# Fitting a minibinder to a bacterial hemerythrin-like domain

The target is a bacterial protein containing a hemerythrin-like domain. The site lies across its helices, where nonpolar side chains mingle with lysines and arginines. Every structure and binding outcome here comes from computation, not experiment.

Target sequence: MTNNHKFVWNDSYSVKVPVLDEQHKKFFDIAKHISDLPDNRDYSSFRKSLILTIVELARYALNSLRYEEEFLIKHNCNECEEHCAFHDRFREKVKDLLKRACDEKEDIHKLSDEVSAFAENWITYHIAYVDKKCIDNMIIDKANNF

Starting binder, 70 residues: SLEDEIRDRLARVKESGDEDAFYRFIEFILENPDVSLRILYRVAMAFFDAFDSFSFFGDGDFRRRRRRRF

Backbone model:
Amino acid sequence: MTNNHKFVWNDSYSVKVPVLDEQHKKFFDIAKHISDLPDNRDYSSFRKSLILTIVELARYALNSLRYEEEFLIKHNCNECEEHCAFHDRFREKVKDLLKRACDEKEDIHKLSDEVSAFAENWITYHIAYVDKKCIDNMIIDKANNF
Amino acid sequence: SLEDEIRDRLARVKESGDEDAFYRFIEFILENPDVSLRILYRVAMAFFDAFDSFSFFGDGDFRRRRRRRF
């Protein structure tokens, strides 16, 4: 019923930098996995699956976002400080989600919905607009060594 | 014990700074059905905290250092 294709990569998301595009595609895969978590009655198994998925978000935050920050700084992007602030919010949110996923008092299915909404908002606003705008501005700068 | 084994291995993985070792350790923990939520939380938060303070370039909080250069 809710299986639309909002977590499917297409070329409109490309920032025209292959390594950054591959990292964004990894995020799309994580978001789709969250959306596809089985809605079964084994509460413990669902919680462990959700925790693993949030760990993958943490991995993305520590590796891919840091790579993107380094890339922007290396290429003198004017928006780098504001961009890093968005990434700090991502990291803080992931820490909050992980703590709550391990709290036995949390409604794990409602938390899963929150994680899914978080991933959707990251795709529609940060990846689709913020990253693309920042990279487009950087490409105009001809100081790039590519 | 399982908890002791997990604690010892976590300490070694943290000292290594090896990101892949952390991911393999998380997978090991998740494959064990007897791991309590408390243990899993401690491991996952230790993983996140270690890499939040860990620099790919070995300099600690690398975001602050890069921002001061620009």

The binder meets the site through its second and third helices and the loop that follows. Each trial makes swaps in the current lead, the best design so far, and is compared with it. Swaps always refer to the binder, and target residues are identified as such.

## The third helix and its surroundings

What happens when Y41W, D49Q, F51I and R63Q are made together? Predicted affinity decreases, and no reliable pose emerges. In the starting binder, Y41 rests on target K99 and C102, D49 forms a salt bridge with target K95, F51 lies against target L62, and R63 only grazes the surface. Glutamine cannot keep that charge pairing, and tryptophan needs more room, but no single swap can be blamed.

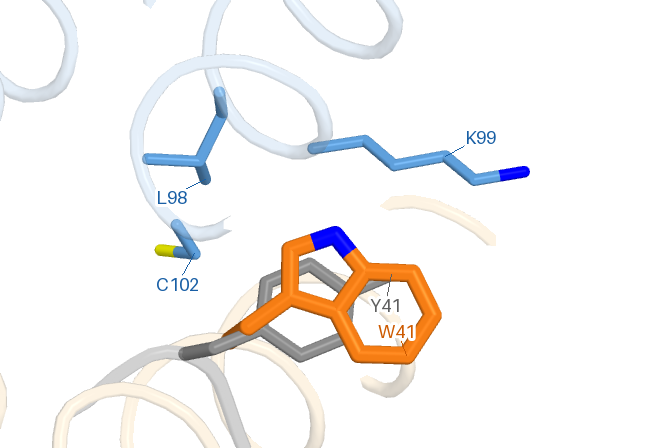
Y41W beside target L98, K99 and C102, with the old side chain gray, the new one orange and target residues blue. Here and below, any dashes link polar atoms that lie close in one sampled model; the text counts only contacts that most of the models share.

How do F28E and D59P fare? The calculation favors them, and both enter the current lead. Neither position, in the second helix and the loop respectively, holds a steady target contact before or after. Elsewhere, binder L30 gains a backbone hydrogen bond with target K48, and binder L37 reaches target C102. Any effect of the swaps appears indirect.

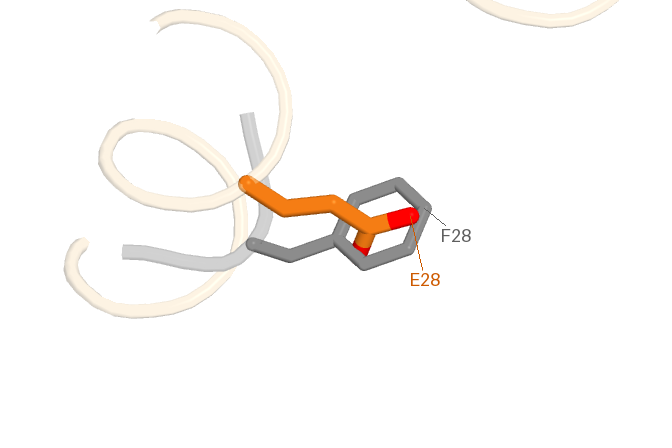
F28E, with no target residue near enough to draw.

What comes of Y23F, I39L, F47Y and S55F? This design scores above the current lead and replaces it. Without its hydroxyl, binder residue 23 loses a hydrogen bond to target E56 but still covers target V55, E56 and R59. Binder residue 47 trades target A58 for V55 while keeping R59 and L62. In the loop, S55F gives up a hydrogen bond to target R66, and residue 39 stays off the interface. Aromatic rings suit valine and the carbon stem of arginine, though the credit belongs to the set.

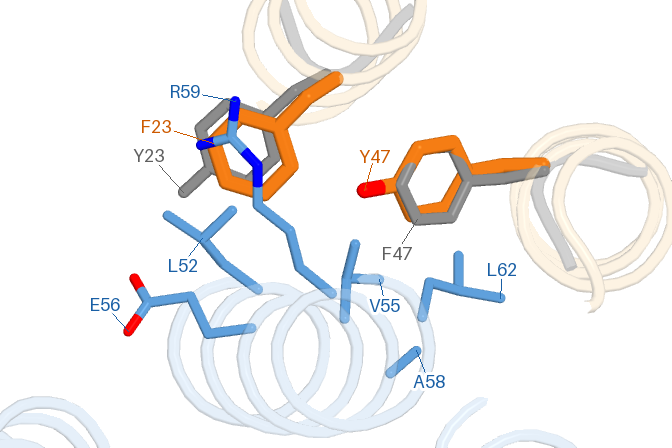
Y23F and F47Y among target L52, V55, E56, A58, R59 and L62.

## The meeting ends of the second and third helices

Where do L37A and R64K leave the design? It scores far below the current lead. Binder L37, early in the third helix, packs against target R47, C102 and E104, whereas alanine merely brushes R47, and the pose moves. Since loop residue 64 has no steady contact in either form, lost packing at 37 is the likelier cause.

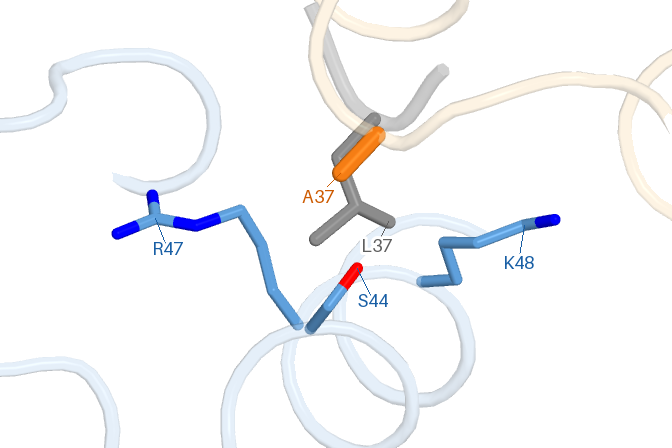
L37A near target S44, R47 and K48, with the old binder overlaid on the new pose.

What about L30E with F51A? The pair is disfavored by the calculation. Late in the second helix, glutamate keeps leucine's contacts with target K48 and L52, loses I51, and adds a hydrogen bond to target S49. Binder A51 still touches target L62, although with a much smaller side chain than phenylalanine. The pose shifts too, leaving the two effects hard to separate.

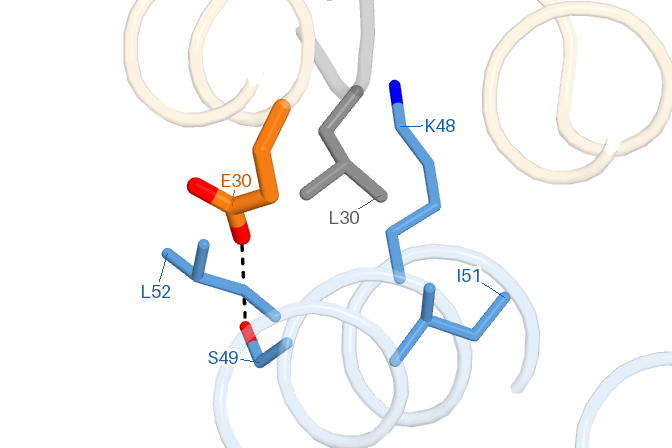
L30E beside target K48, S49, I51 and L52.

How does the binder respond to L40F and F57D? Predicted affinity is essentially unchanged, so the current lead stays. The larger ring at third-helix position 40 keeps target I51 and reaches C102, while the loop aspartate loses phenylalanine's packing on target R66. In the shifted pose, binder I26 also leaves target V55. Gains and losses may cancel.

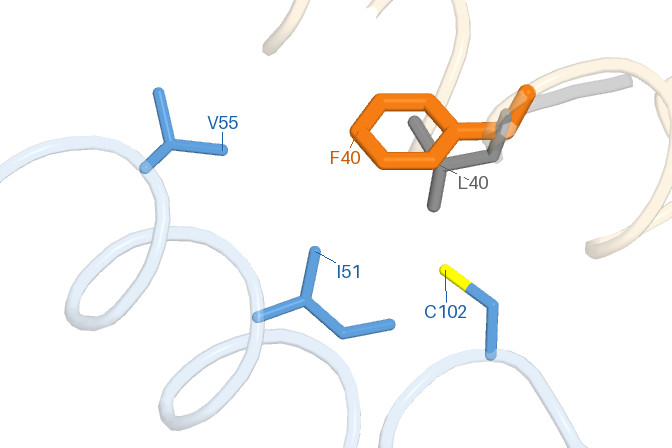
L40F with target I51, V55 and C102.

What follows from N32W, L37K, Y41G and R65F? Predicted affinity decreases sharply, with no dependable pose. Previously, binder N32 made a backbone hydrogen bond with target K48, L37 and Y41 both pressed on target C102, and R65 had no steady partner. Lysine would bring positive charge near target R47, and glycine removes the ring covering target L98 and K99. Either could hurt, but neither is tested alone.

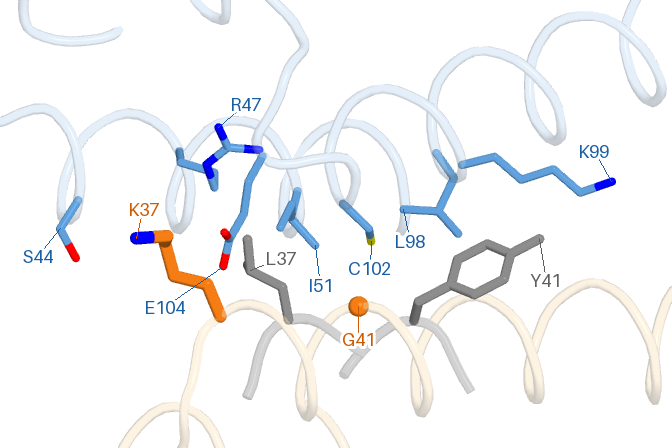
L37K and Y41G near target R47, I51, L98, K99, C102 and E104.

## The trailing loop

Do I6V and F57Q make a difference? The design scores about level with the current lead, and neither swap is kept. Binder position 6, in the first helix, stays clear of the target. Glutamine at 57 loses the packing on target R66, as aspartate did, suggesting that this contact contributes little.

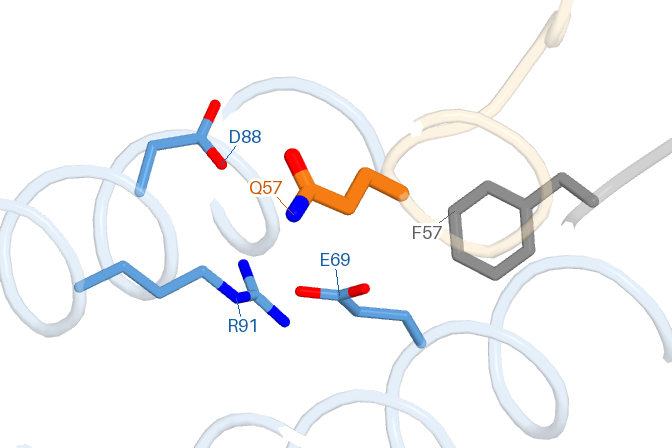
F57Q near target E69, D88 and R91, with the old binder overlaid on the new pose.

And R64Y with R65H? The calculation has no real preference, so the current lead stands. Neither binder arginine has a steady partner. Tyrosine finds none either, and histidine only skims target R66. This part of the loop seems to tolerate quite different chemistry.

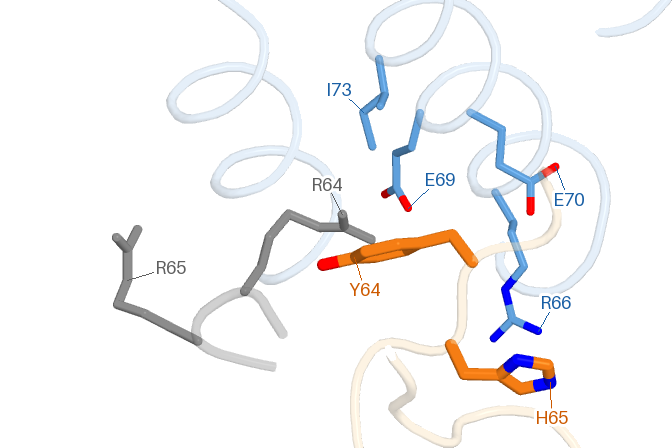
R64Y and R65H near target R66, E69, E70 and I73, with the old binder overlaid on the new pose.

## Around target K48

What does L30E do alongside G60A? Predicted affinity increases, and both swaps join the current lead. Glutamate again trades packing on target I51 for a hydrogen bond to S49, while loop residue 60 remains without steady contacts. As the pose adjusts, binder L37 and L40 settle against target K48, and V35 makes a backbone hydrogen bond to it. An acid plausibly suits this lysine-rich edge. The contrast with the earlier L30E trial casts suspicion on F51A, although G60A may itself help.

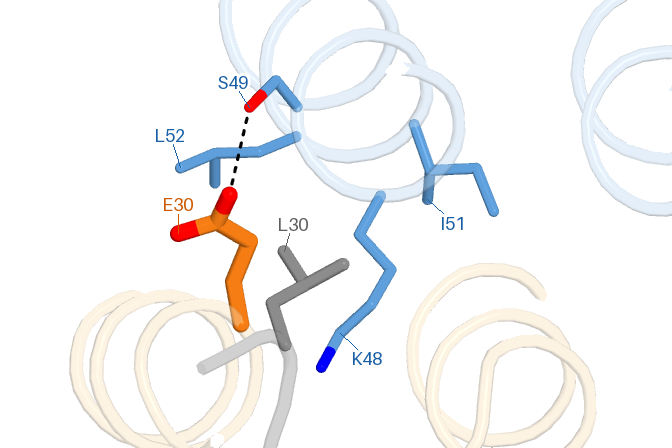
L30E among target K48, S49, I51 and L52.

How do I26V and L37A compare? The calculation strongly disfavors them. In the second helix, binder residue 26 only grazes target L52 and V55 in either form. Binder L37 now spans target R47, K48, I51 and C102, but alanine retains just R47, and the pose moves. A second large drop with L37A suggests that this spot needs bulk.

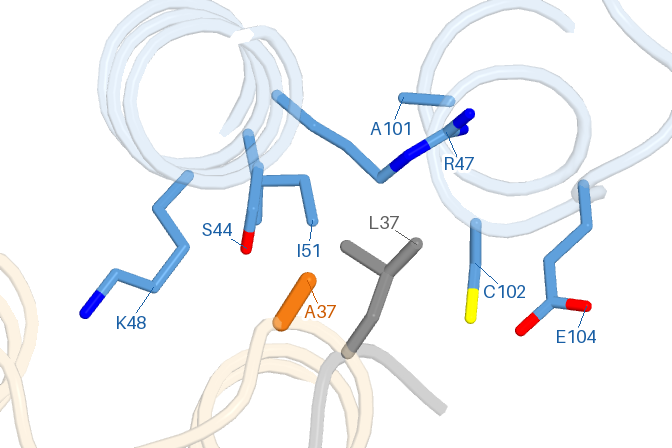
L37A near target R47, K48, I51, C102 and E104.

## The central hydrophobic patch

What is the effect of A44R, F48E, F56W and R65H? The variant scores far below the current lead and has no trustworthy pose. Binder F48, in the third helix, had nestled among target A58, L62, F90, R91, V94 and K95, while A44 sat lightly by target I51, V55 and L98. Placing charges in these largely nonpolar surroundings is probably costly. The loop swaps complicate attribution: binder F56 had a backbone hydrogen bond with target E69, though R65 had no steady contact.

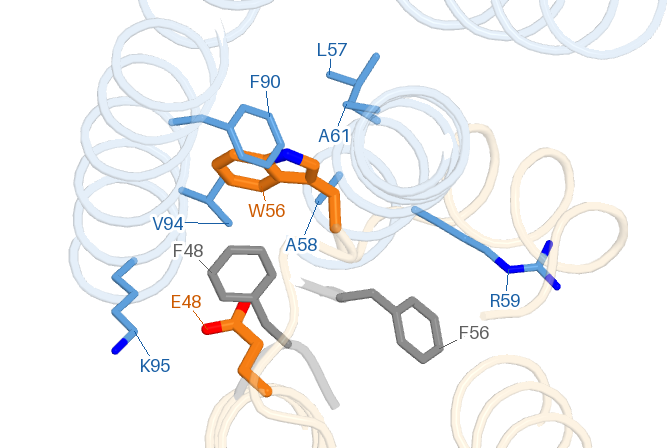
F48E and F56W with target A58, R59, F90, V94 and K95, the variant overlaid on the earlier design's pose.

What happens with L37I, Y41H, F48V and F56Y? Predicted affinity holds roughly steady, and the current lead remains. In a shifted pose, binder I37 packs on target S44, R47 and K48. Binder H41 contacts target I51 and C102 and hydrogen-bonds to the backbone of L98. Valine at 48 packs only on target L98, while binder Y56 takes up target R91 and K95, perhaps compensating. Leucine at 37 and phenylalanine at 48 thus appear replaceable in this combination.

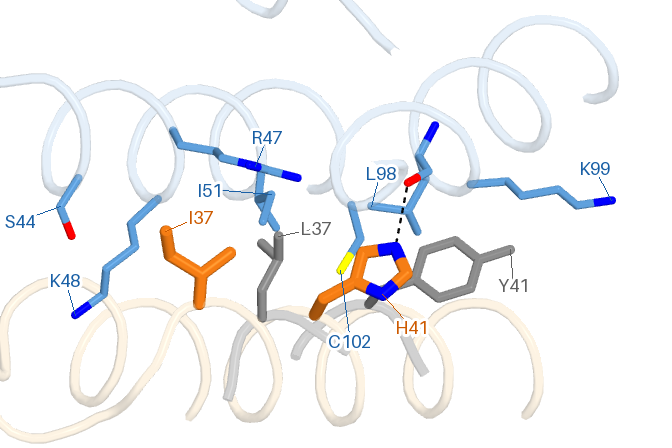
L37I and Y41H among target S44, R47, K48, I51, L98, K99 and C102.

What if L37A is paired with F48E? Predicted affinity decreases steeply, and the binder cannot be placed with confidence. One swap shortens the side chain lying on target I51 and C102, and the other puts an acid where a ring met target L62, F90 and V94. L37A already accompanies large losses, so this trial cannot establish the separate cost of F48E.

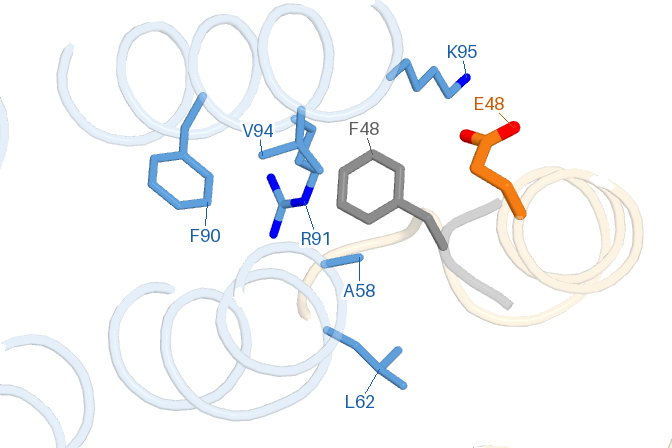
F48E beside target A58, L62, F90, R91, V94 and K95.

## The charged rim

How do D20E, D49Q, F54Y and F56K turn out? Together they are heavily disfavored by the calculation. Binder D20, in the second helix, loses its salt bridge to target R59, and D49Q removes the one to target K95. Binder K56 also puts positive charge near that lysine. Previously without a steady partner, loop residue 54 gains packing on target L62 and a backbone hydrogen bond with R66, but the pose moves and binder F48 leaves target L62 and R91. Poorer charge matching and lost packing may both contribute.

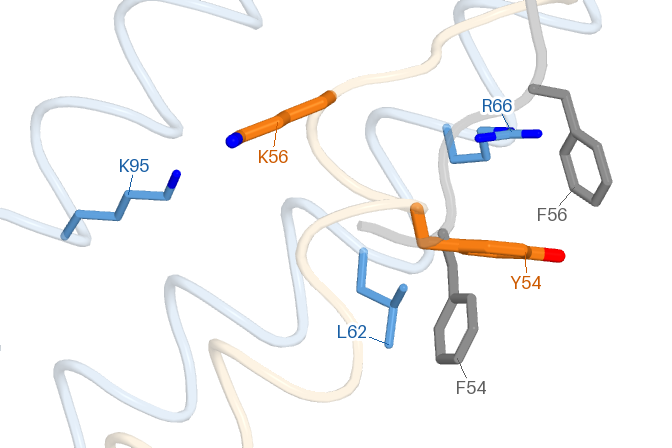
F56K and F54Y near target L62, R66 and K95, with the old binder overlaid on the new pose.

What results from E27Q and R63A? The design scores far below the current lead. In the second helix, glutamine keeps the packing on target L52 and removes a like-charge encounter with target E56, while loop residue 63 has no steady contact either way. These local contacts do not explain the drop. The pose does shift, with binder L37, Y41 and M45 losing target C102, K99 and K95, respectively.

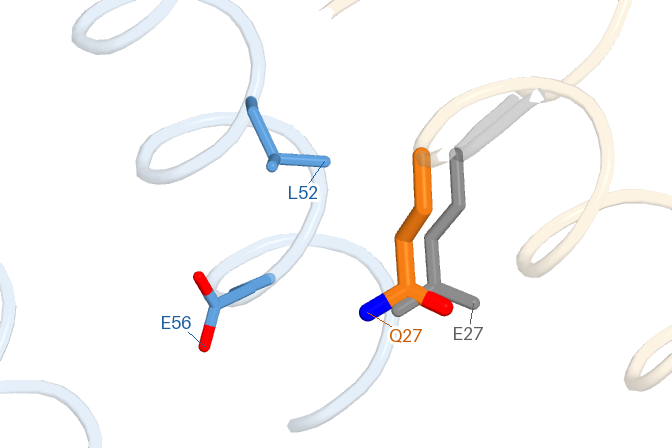
E27Q beside target L52 and E56.

## What this target wants

The best design overall comes from the L30E and G60A trial and also carries F28E, D59P, Y23F, I39L, F47Y and S55F. It scores far above the starting binder, and its interface is modelled with confidence.

Final sequence: SLEDEIRDRLARVKESGDEDAFFRFIEEIEENPDVSLRLLYRVAMAYFDAFDSFFFFGPADFRRRRRRRF

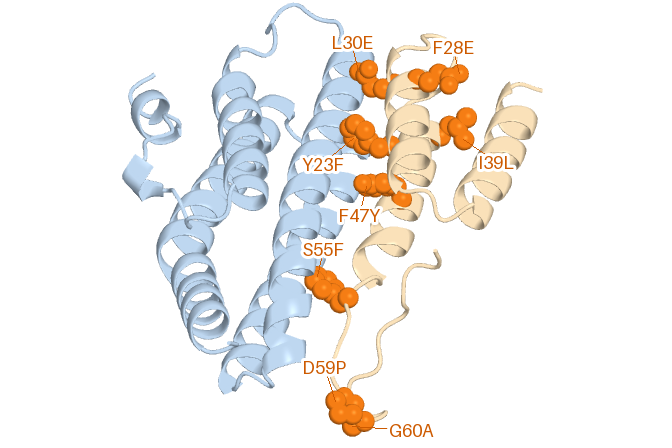
The final complex, with the target pale blue, the binder pale orange and side chains that differ from the start as orange spheres.

The predictions favor a hydrophobic third helix bordered by acids. The clearest preference is at binder position 37, for leucine, or possibly isoleucine, against target R47 and K48. Binder Y41 covers target L98, K99 and C102, and F48 fills the patch around target L62, F90 and V94, with histidine and valine tolerated there in one combination. Rings at binder positions 23 and 47 cover target V55, while F55 in the final pose lies on target L62, L65 and R66.

Around the edge, the favored design pairs binder E19 and D20 with target R59, D49 with target K95, and D52 with target R91, and it sets E30 beside target K48 and S49. Loop positions 57, 64 and 65 look more forgiving.

Although every trial combines swaps, the predictions argue against alanine or lysine at binder position 37, glycine at 41, charges at 44 or 48, a smaller side chain at 51, and positive charge near target K95.